# Nanobody variants against thioredoxin

Target, a eukaryotic thioredoxin: MVHHVKDQGDLEAKLTEAGASLVVIDFFATWCGPCKIIAPKLEELSAEYPDVVFLKVDVDECEDIATDYNISAMPTFVFIKNKEKVESFSGASYDLLKEKVLKLK

Starting nanobody (VHH): DVQLVESGGGLVQPGGSLRLSCAASGFTNRISAMGWFRQAPGKEREFIGAIYIASGATYYEVSEKGRFTISRDNSKNTLYLQMNSLRPEDTAVYYCAALVDMGGGLLKRYWGQGTLVTVSS

The site comprised the target's loop from Ala29 to Cys32, the start of the following helix, and neighbouring stretches around Asp60, Met74 and Gly91. Numbering is sequential along each chain and follows no antibody scheme. All structures and binding outcomes described here were computed, not measured.

In the starting model, binder residues Ala33, Phe37, Phe47, Ala50, Tyr52, Ala97 and Leu99 surrounded target Trp31. CDR3 ran alongside target Ser72 to Met74, and framework Arg45 formed a salt bridge with target Glu63. Each design was made from, and compared with, the best sequence so far, called the working design.

## CDR3 and its target loops

Design 1 carried Gly104→Leu in CDR3, which was predicted to be tolerated, with binding about the same. Glycine had only grazed target Gly91 and Ala92, and leucine did no more, so the added side chain apparently found little to bury against. The starting sequence remained the working design.

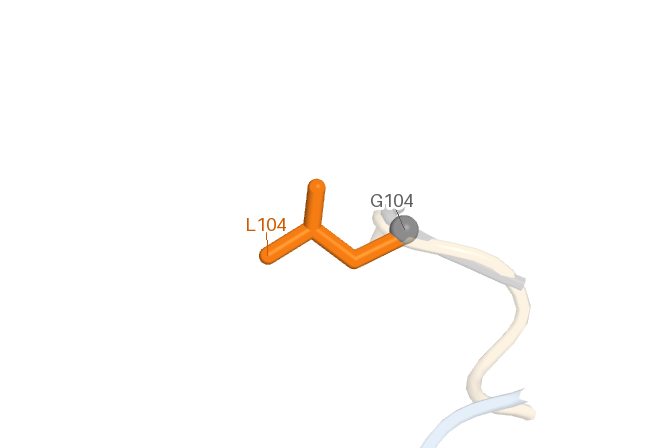
Gly104→Leu, with the old side chain in gray and the new in orange; target residues, blue in close-ups, are too distant to be drawn here. Throughout, dashed lines are the polar contacts of just the one model drawn; the description keeps to bonds found in a majority of the models.

Design 2, with Leu99→Ile in CDR3, was predicted to bind far more weakly. Leucine had rested against target Trp31 and Cys32, whereas the variant could not be placed reliably on the target. The two side chains are the same size, so the likely difficulty was shape: isoleucine branches next to the backbone, where there may have been little room. Leucine stayed.

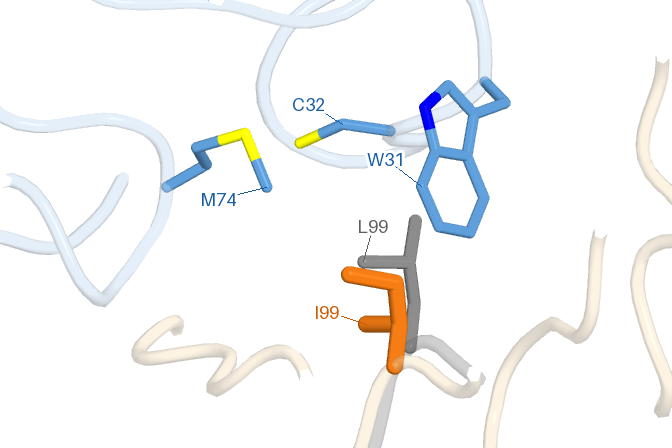
Leu99→Ile beside target Trp31, Cys32 and Met74.

Design 3 introduced Arg109→Gly in CDR3, and predicted binding was much weaker. Arginine had formed a salt bridge with target Asp60, lain against Met74 and shared a backbone hydrogen bond with Ser72. No dependable complex emerged with glycine, which offers neither charge nor side-chain packing and may also have loosened the loop. The mutation was dropped.

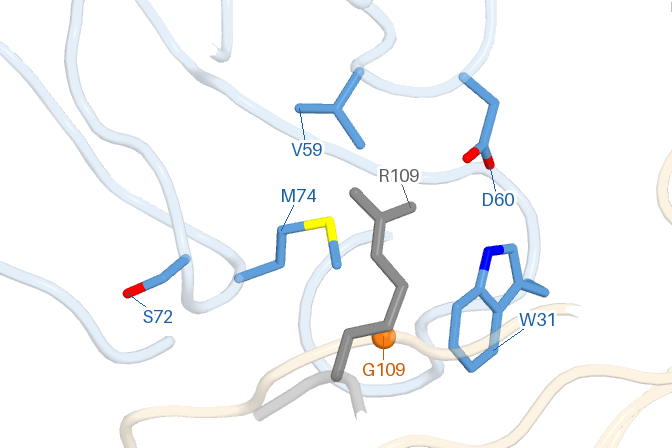
Arg109→Gly with target Trp31, Val59, Asp60, Ser72 and Met74.

## CDR1 and CDR2 around target Trp31

In design 4, the CDR1 mutation Gly35→Met was predicted to be severely damaging. Glycine had been in marginal contact with target Trp31, and the variant's binding geometry was uncertain. The absence of a side chain here probably left space for the indole ring or the binder residues around it. The working design kept glycine.

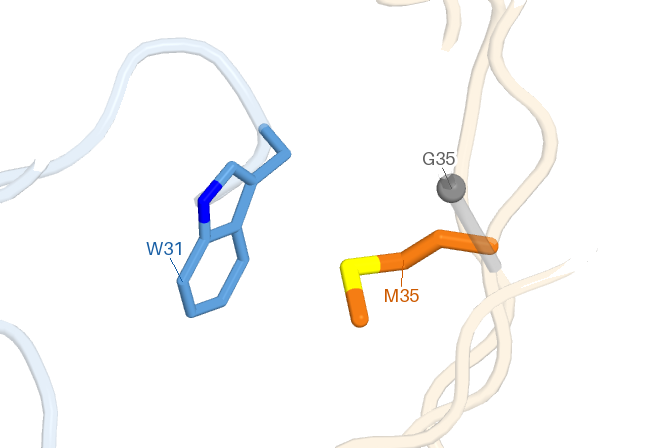
Gly35→Met next to target Trp31.

Design 5 carried Met34→Glu in CDR1 and was predicted to bind more tightly. Both the old and new residues merely brushed target Trp31, so the contacts did not explain the gain. This became the working design.

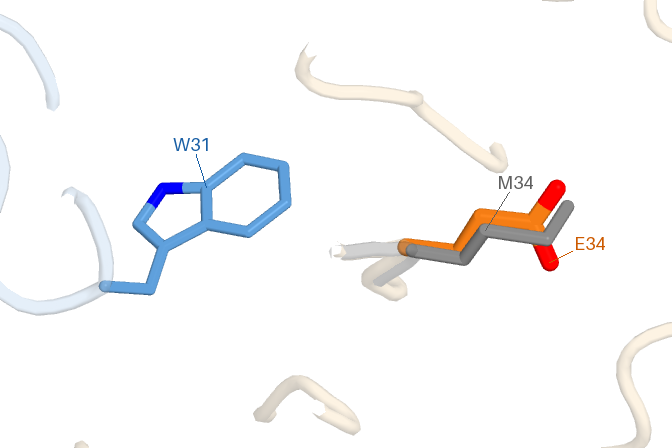
Met34→Glu shown with target Trp31.

Design 6, with Ala50→Leu in CDR2, was predicted to bind far worse. The alanine methyl group had sat directly against target Trp31, and modelling gave no trustworthy arrangement for the variant. Leucine is also hydrophobic, so crowding of the tryptophan's pocket seemed the likeliest cause. Alanine was retained.

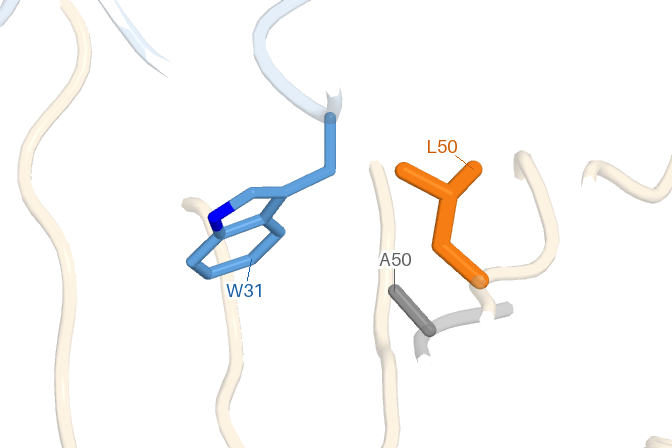
Ala50→Leu beside target Trp31.

## CDR3 along target Ala92 and Ser72

Design 7 introduced Gly105→Trp in CDR3, and predicted binding was essentially unchanged. The backbone hydrogen bond to target Ala92 persisted, the new ring lay against target Pro34 and Ala92, and binder Leu106 gained contact with target Met74. The extra packing may have been offset by the cost of replacing glycine in a loop. The mutation was not carried forward.

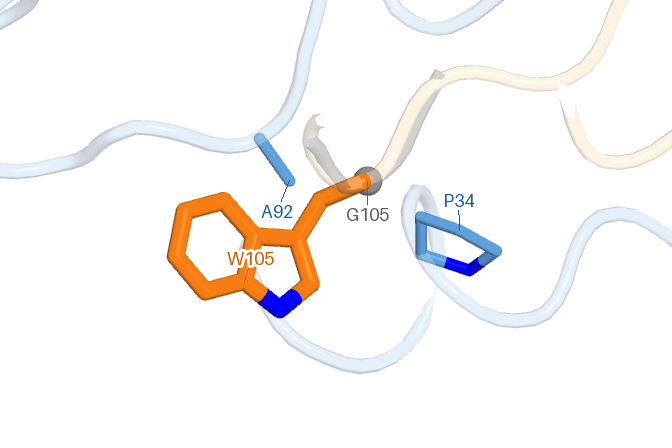
Gly105→Trp with target Pro34 and Ala92.

With Arg109→His, design 8 was predicted to bind much more weakly. Arginine had supplied the salt bridge to target Asp60 and a backbone hydrogen bond to Ser72; the variant had no reliable placement. Histidine is shorter and mostly uncharged at neutral pH. Together with the glycine result, this suggested a need for reach and positive charge, and arginine stayed.

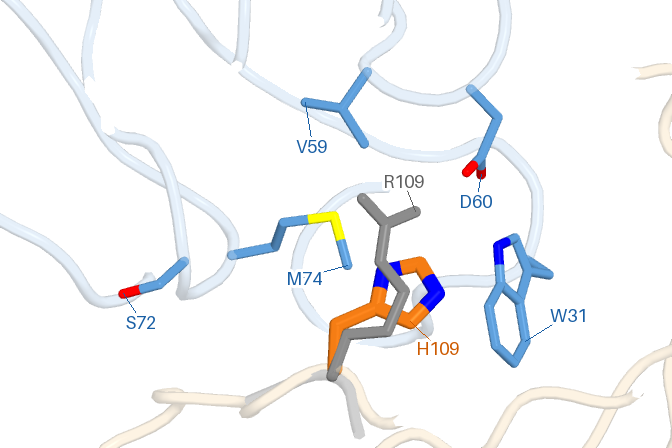
Arg109→His among target Trp31, Val59, Asp60, Ser72 and Met74.

In design 9, Lys108→Gln in CDR3 was predicted to be advantageous. Lysine had only skimmed target Ser72 and Ala73. Glutamine settled against Ser72 and hydrogen-bonded to both its backbone and its side chain, while binder Arg45 added packing against target Glu63. An amide can both donate and accept hydrogen bonds, which plausibly suited the serine better than lysine's charged tip did. Gln108 joined Glu34 in the working design.

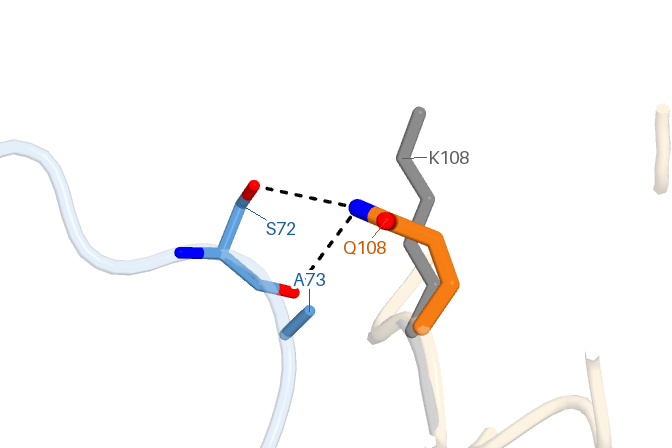
Lys108→Gln beside target Ser72 and Ala73.

## The Trp31 and Ser72 patches of the target

Design 10, carrying Ala33→Ser in CDR1, was predicted to bind better. Serine preserved alanine's packing against target Trp31 and added a hydrogen bond to that residue's backbone. Binder Arg109 also gained a hydrogen bond to the backbone of target Ile71. The hydroxyl appeared to provide a polar contact for very little extra bulk, and Ser33 was carried forward.

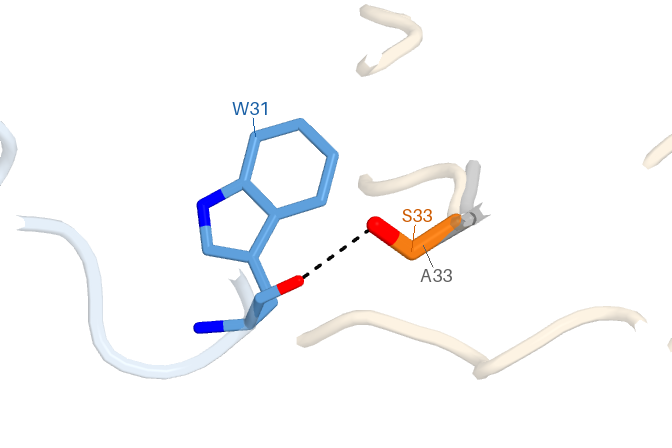
Ala33→Ser next to target Trp31.

Design 11 combined Ser55→Asp in CDR2 with Gln108→Met and Arg109→Ala in CDR3, and predicted binding was far weaker. Ser55 had made no consistent target contact, but Gln108 had hydrogen-bonded to target Ser72, and Arg109 had engaged target Asp60, Ile71, Ser72 and Met74. The new complex could not be modelled with confidence. Earlier results made the loss of arginine a likely contributor, although this design could not separate the mutations. None was kept.

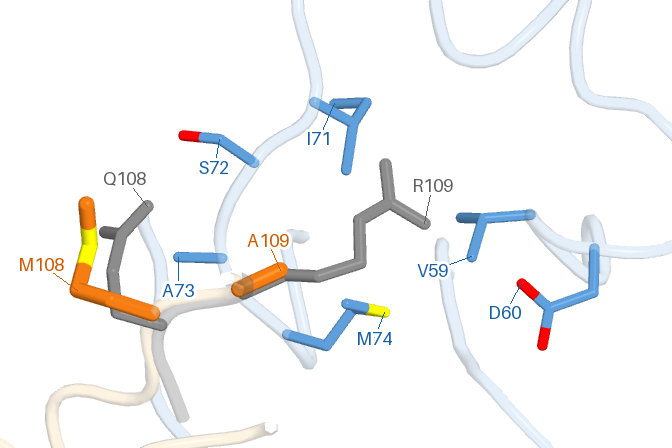
Arg109→Ala and Gln108→Met laid onto the earlier design's pose, with target Val59, Asp60, Ile71, Ser72, Ala73 and Met74.

Design 12 made the reversion Gln108→Lys and was predicted to bind more weakly. The hydrogen bonds to target Ser72 gave way to glancing contact with Ser72 and Ala73. Binder Ser33 lost its packing against target Trp31, and binder Arg109 its bond to target Ile71. A close approach of like charges, binder Glu44 and target Asp64, also disappeared, evidently without compensating. The result agreed with design 9, and glutamine stayed.

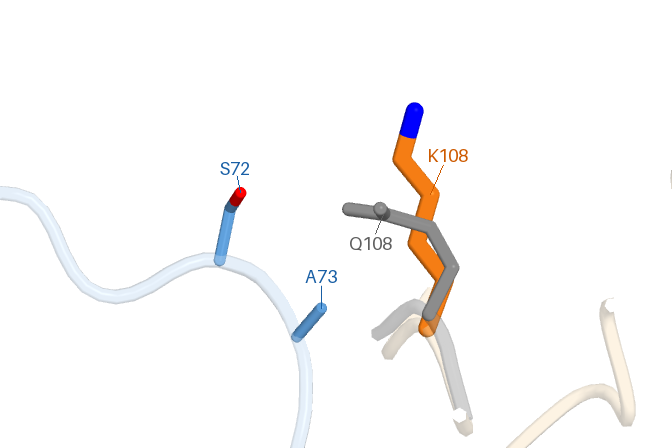
Gln108→Lys with target Ser72 and Ala73.

Ser33→Leu, in design 13, was predicted to be highly damaging. Serine had touched target Trp31 and hydrogen-bonded to its backbone, while leucine yielded no convincing complex. Since alanine had been accommodated without that bond, excess size was a more likely explanation than the missing hydroxyl. The working design kept serine.

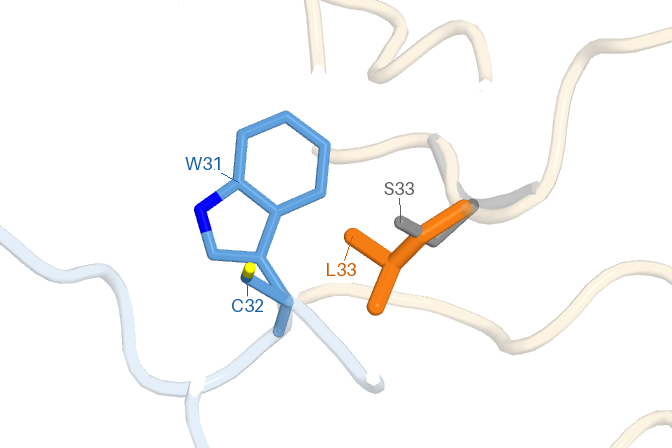
Ser33→Leu laid onto the earlier design's pose, beside target Trp31 and Cys32.

## Across the CDR loops

Design 14 combined Arg30→Pro and Ser32→Asp in CDR1 with Leu99→His in CDR3, and predicted binding was stronger. Neither CDR1 position held a steady target contact before or after. Leucine had lain against target Trp31 and Cys32, whereas histidine met Trp31 and Met74. Binder Tyr52 gained a hydrogen bond to the target Trp31 backbone, and binder Arg109 came to rest against the same tryptophan. The bonds from binder Ser33 to target Trp31 and from binder Arg109 to target Ile71 were lost, as was the proximity of binder Glu44 to target Asp64.

Histidine's flat ring, without isoleucine's early branch, may have fitted well here, but the CDR1 mutations could have acted through loop shape or charge. All three entered the working design, with no way to assign credit.

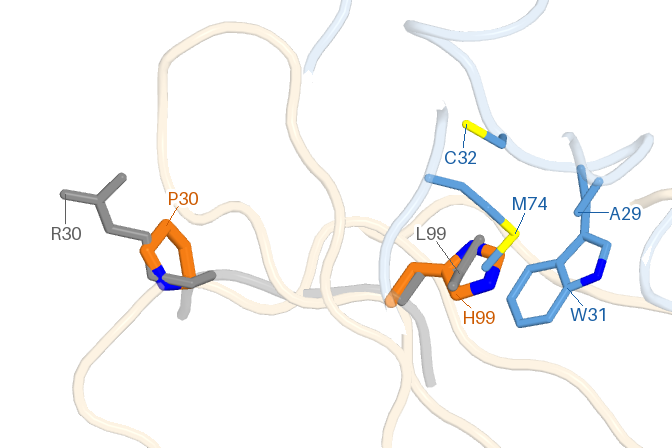
Leu99→His and Arg30→Pro with target Ala29, Trp31, Cys32 and Met74.

Design 15 carried Ala57→Glu in CDR2 with His99→Leu and Gln108→Glu in CDR3, and was predicted to bind worse. Position 57 had no lasting target contact in either form. Leu99 touched target Trp31 and Cys32 instead of Trp31 and Met74, and Glu108 lacked the hydrogen bonds to target Ser72, perhaps because a carboxylate cannot donate one. Binder Gly104 lost a backbone hydrogen bond to target Ala92, and binder Arg109 its packing against target Trp31. The decline could not be traced to a single mutation, and all were discarded.

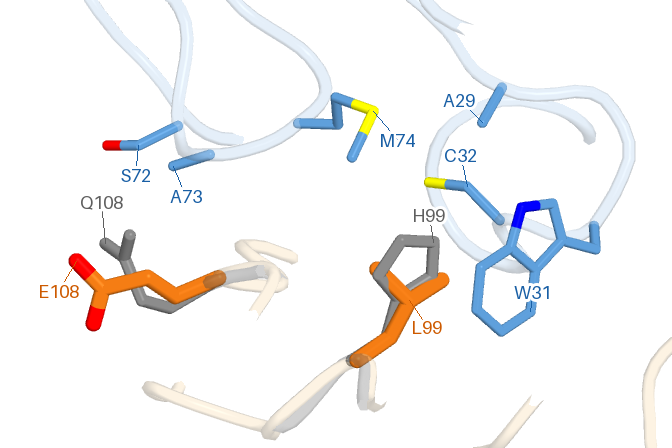
His99→Leu and Gln108→Glu with target Ala29, Trp31, Cys32, Ser72, Ala73 and Met74.

In design 16, Leu106→Gln in CDR3 was predicted to be tolerated, with no clear change in binding. Leucine had covered target Ala73, Ser90 and Gly91. Glutamine kept the contacts with Ala73 and Ser90, while binder Gly104 lost its backbone bond to target Ala92. This patch of small residues seemed not to require a strictly hydrophobic partner. The working design was left as it was.

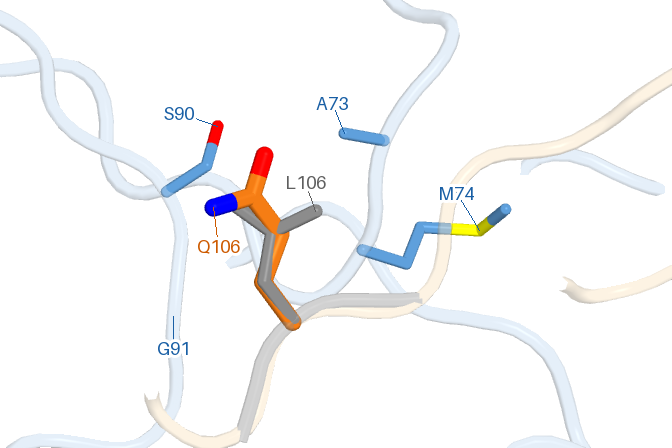
Leu106→Gln beside target Ala73, Met74, Ser90 and Gly91.

## The interface as a whole

Design 14 was the best overall. It had a confidently modelled interface and was predicted to bind far better than the start, from which it differed by Arg30→Pro, Ser32→Asp, Ala33→Ser, Met34→Glu, Leu99→His and Lys108→Gln.

Final nanobody: DVQLVESGGGLVQPGGSLRLSCAASGFTNPIDSEGWFRQAPGKEREFIGAIYIASGATYYEVSEKGRFTISRDNSKNTLYLQMNSLRPEDTAVYYCAAHVDMGGGLLQRYWGQGTLVTVSS

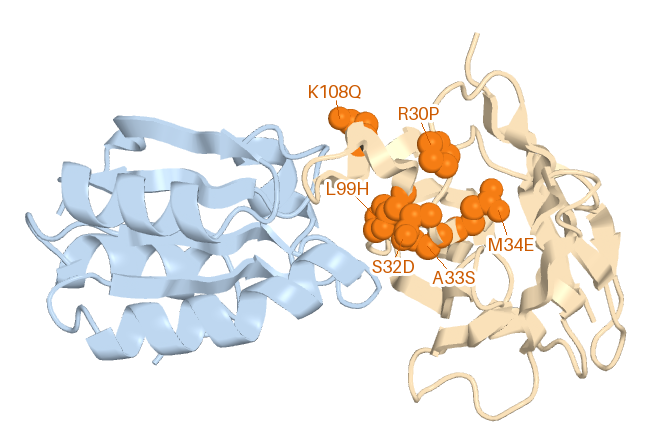
The whole final complex, with the target in pale blue, the binder in pale orange and side chains that differ from the start as orange spheres.

The predictions favored a close-fitting pocket for target Trp31. Binder Phe37, Phe47, Tyr52 and Ala97, which were never varied, lined it alongside small residues: serine or alanine at 33, glycine at 35 and alanine at 50. Position 99 accepted leucine or histidine, the latter appearing in the best design together with Pro30 and Asp32. Glu34 was also favored, for reasons the contacts did not reveal.

In CDR3, the predictions favored arginine at 109, long and positively charged opposite target Asp60, and the neutral amide of glutamine at 108 opposite target Ser72. Backbone hydrogen bonds tied binder Leu107 to target Met74, and binder Gly104 and Gly105 to target Ala92. Positions 104 to 106 tolerated the substitutions tried without benefiting from them. The changes to avoid, by these predictions, were bulky side chains at binder positions 33, 35 and 50, branching next to the backbone at 99, lysine at 108, and loss of the arginine at 109.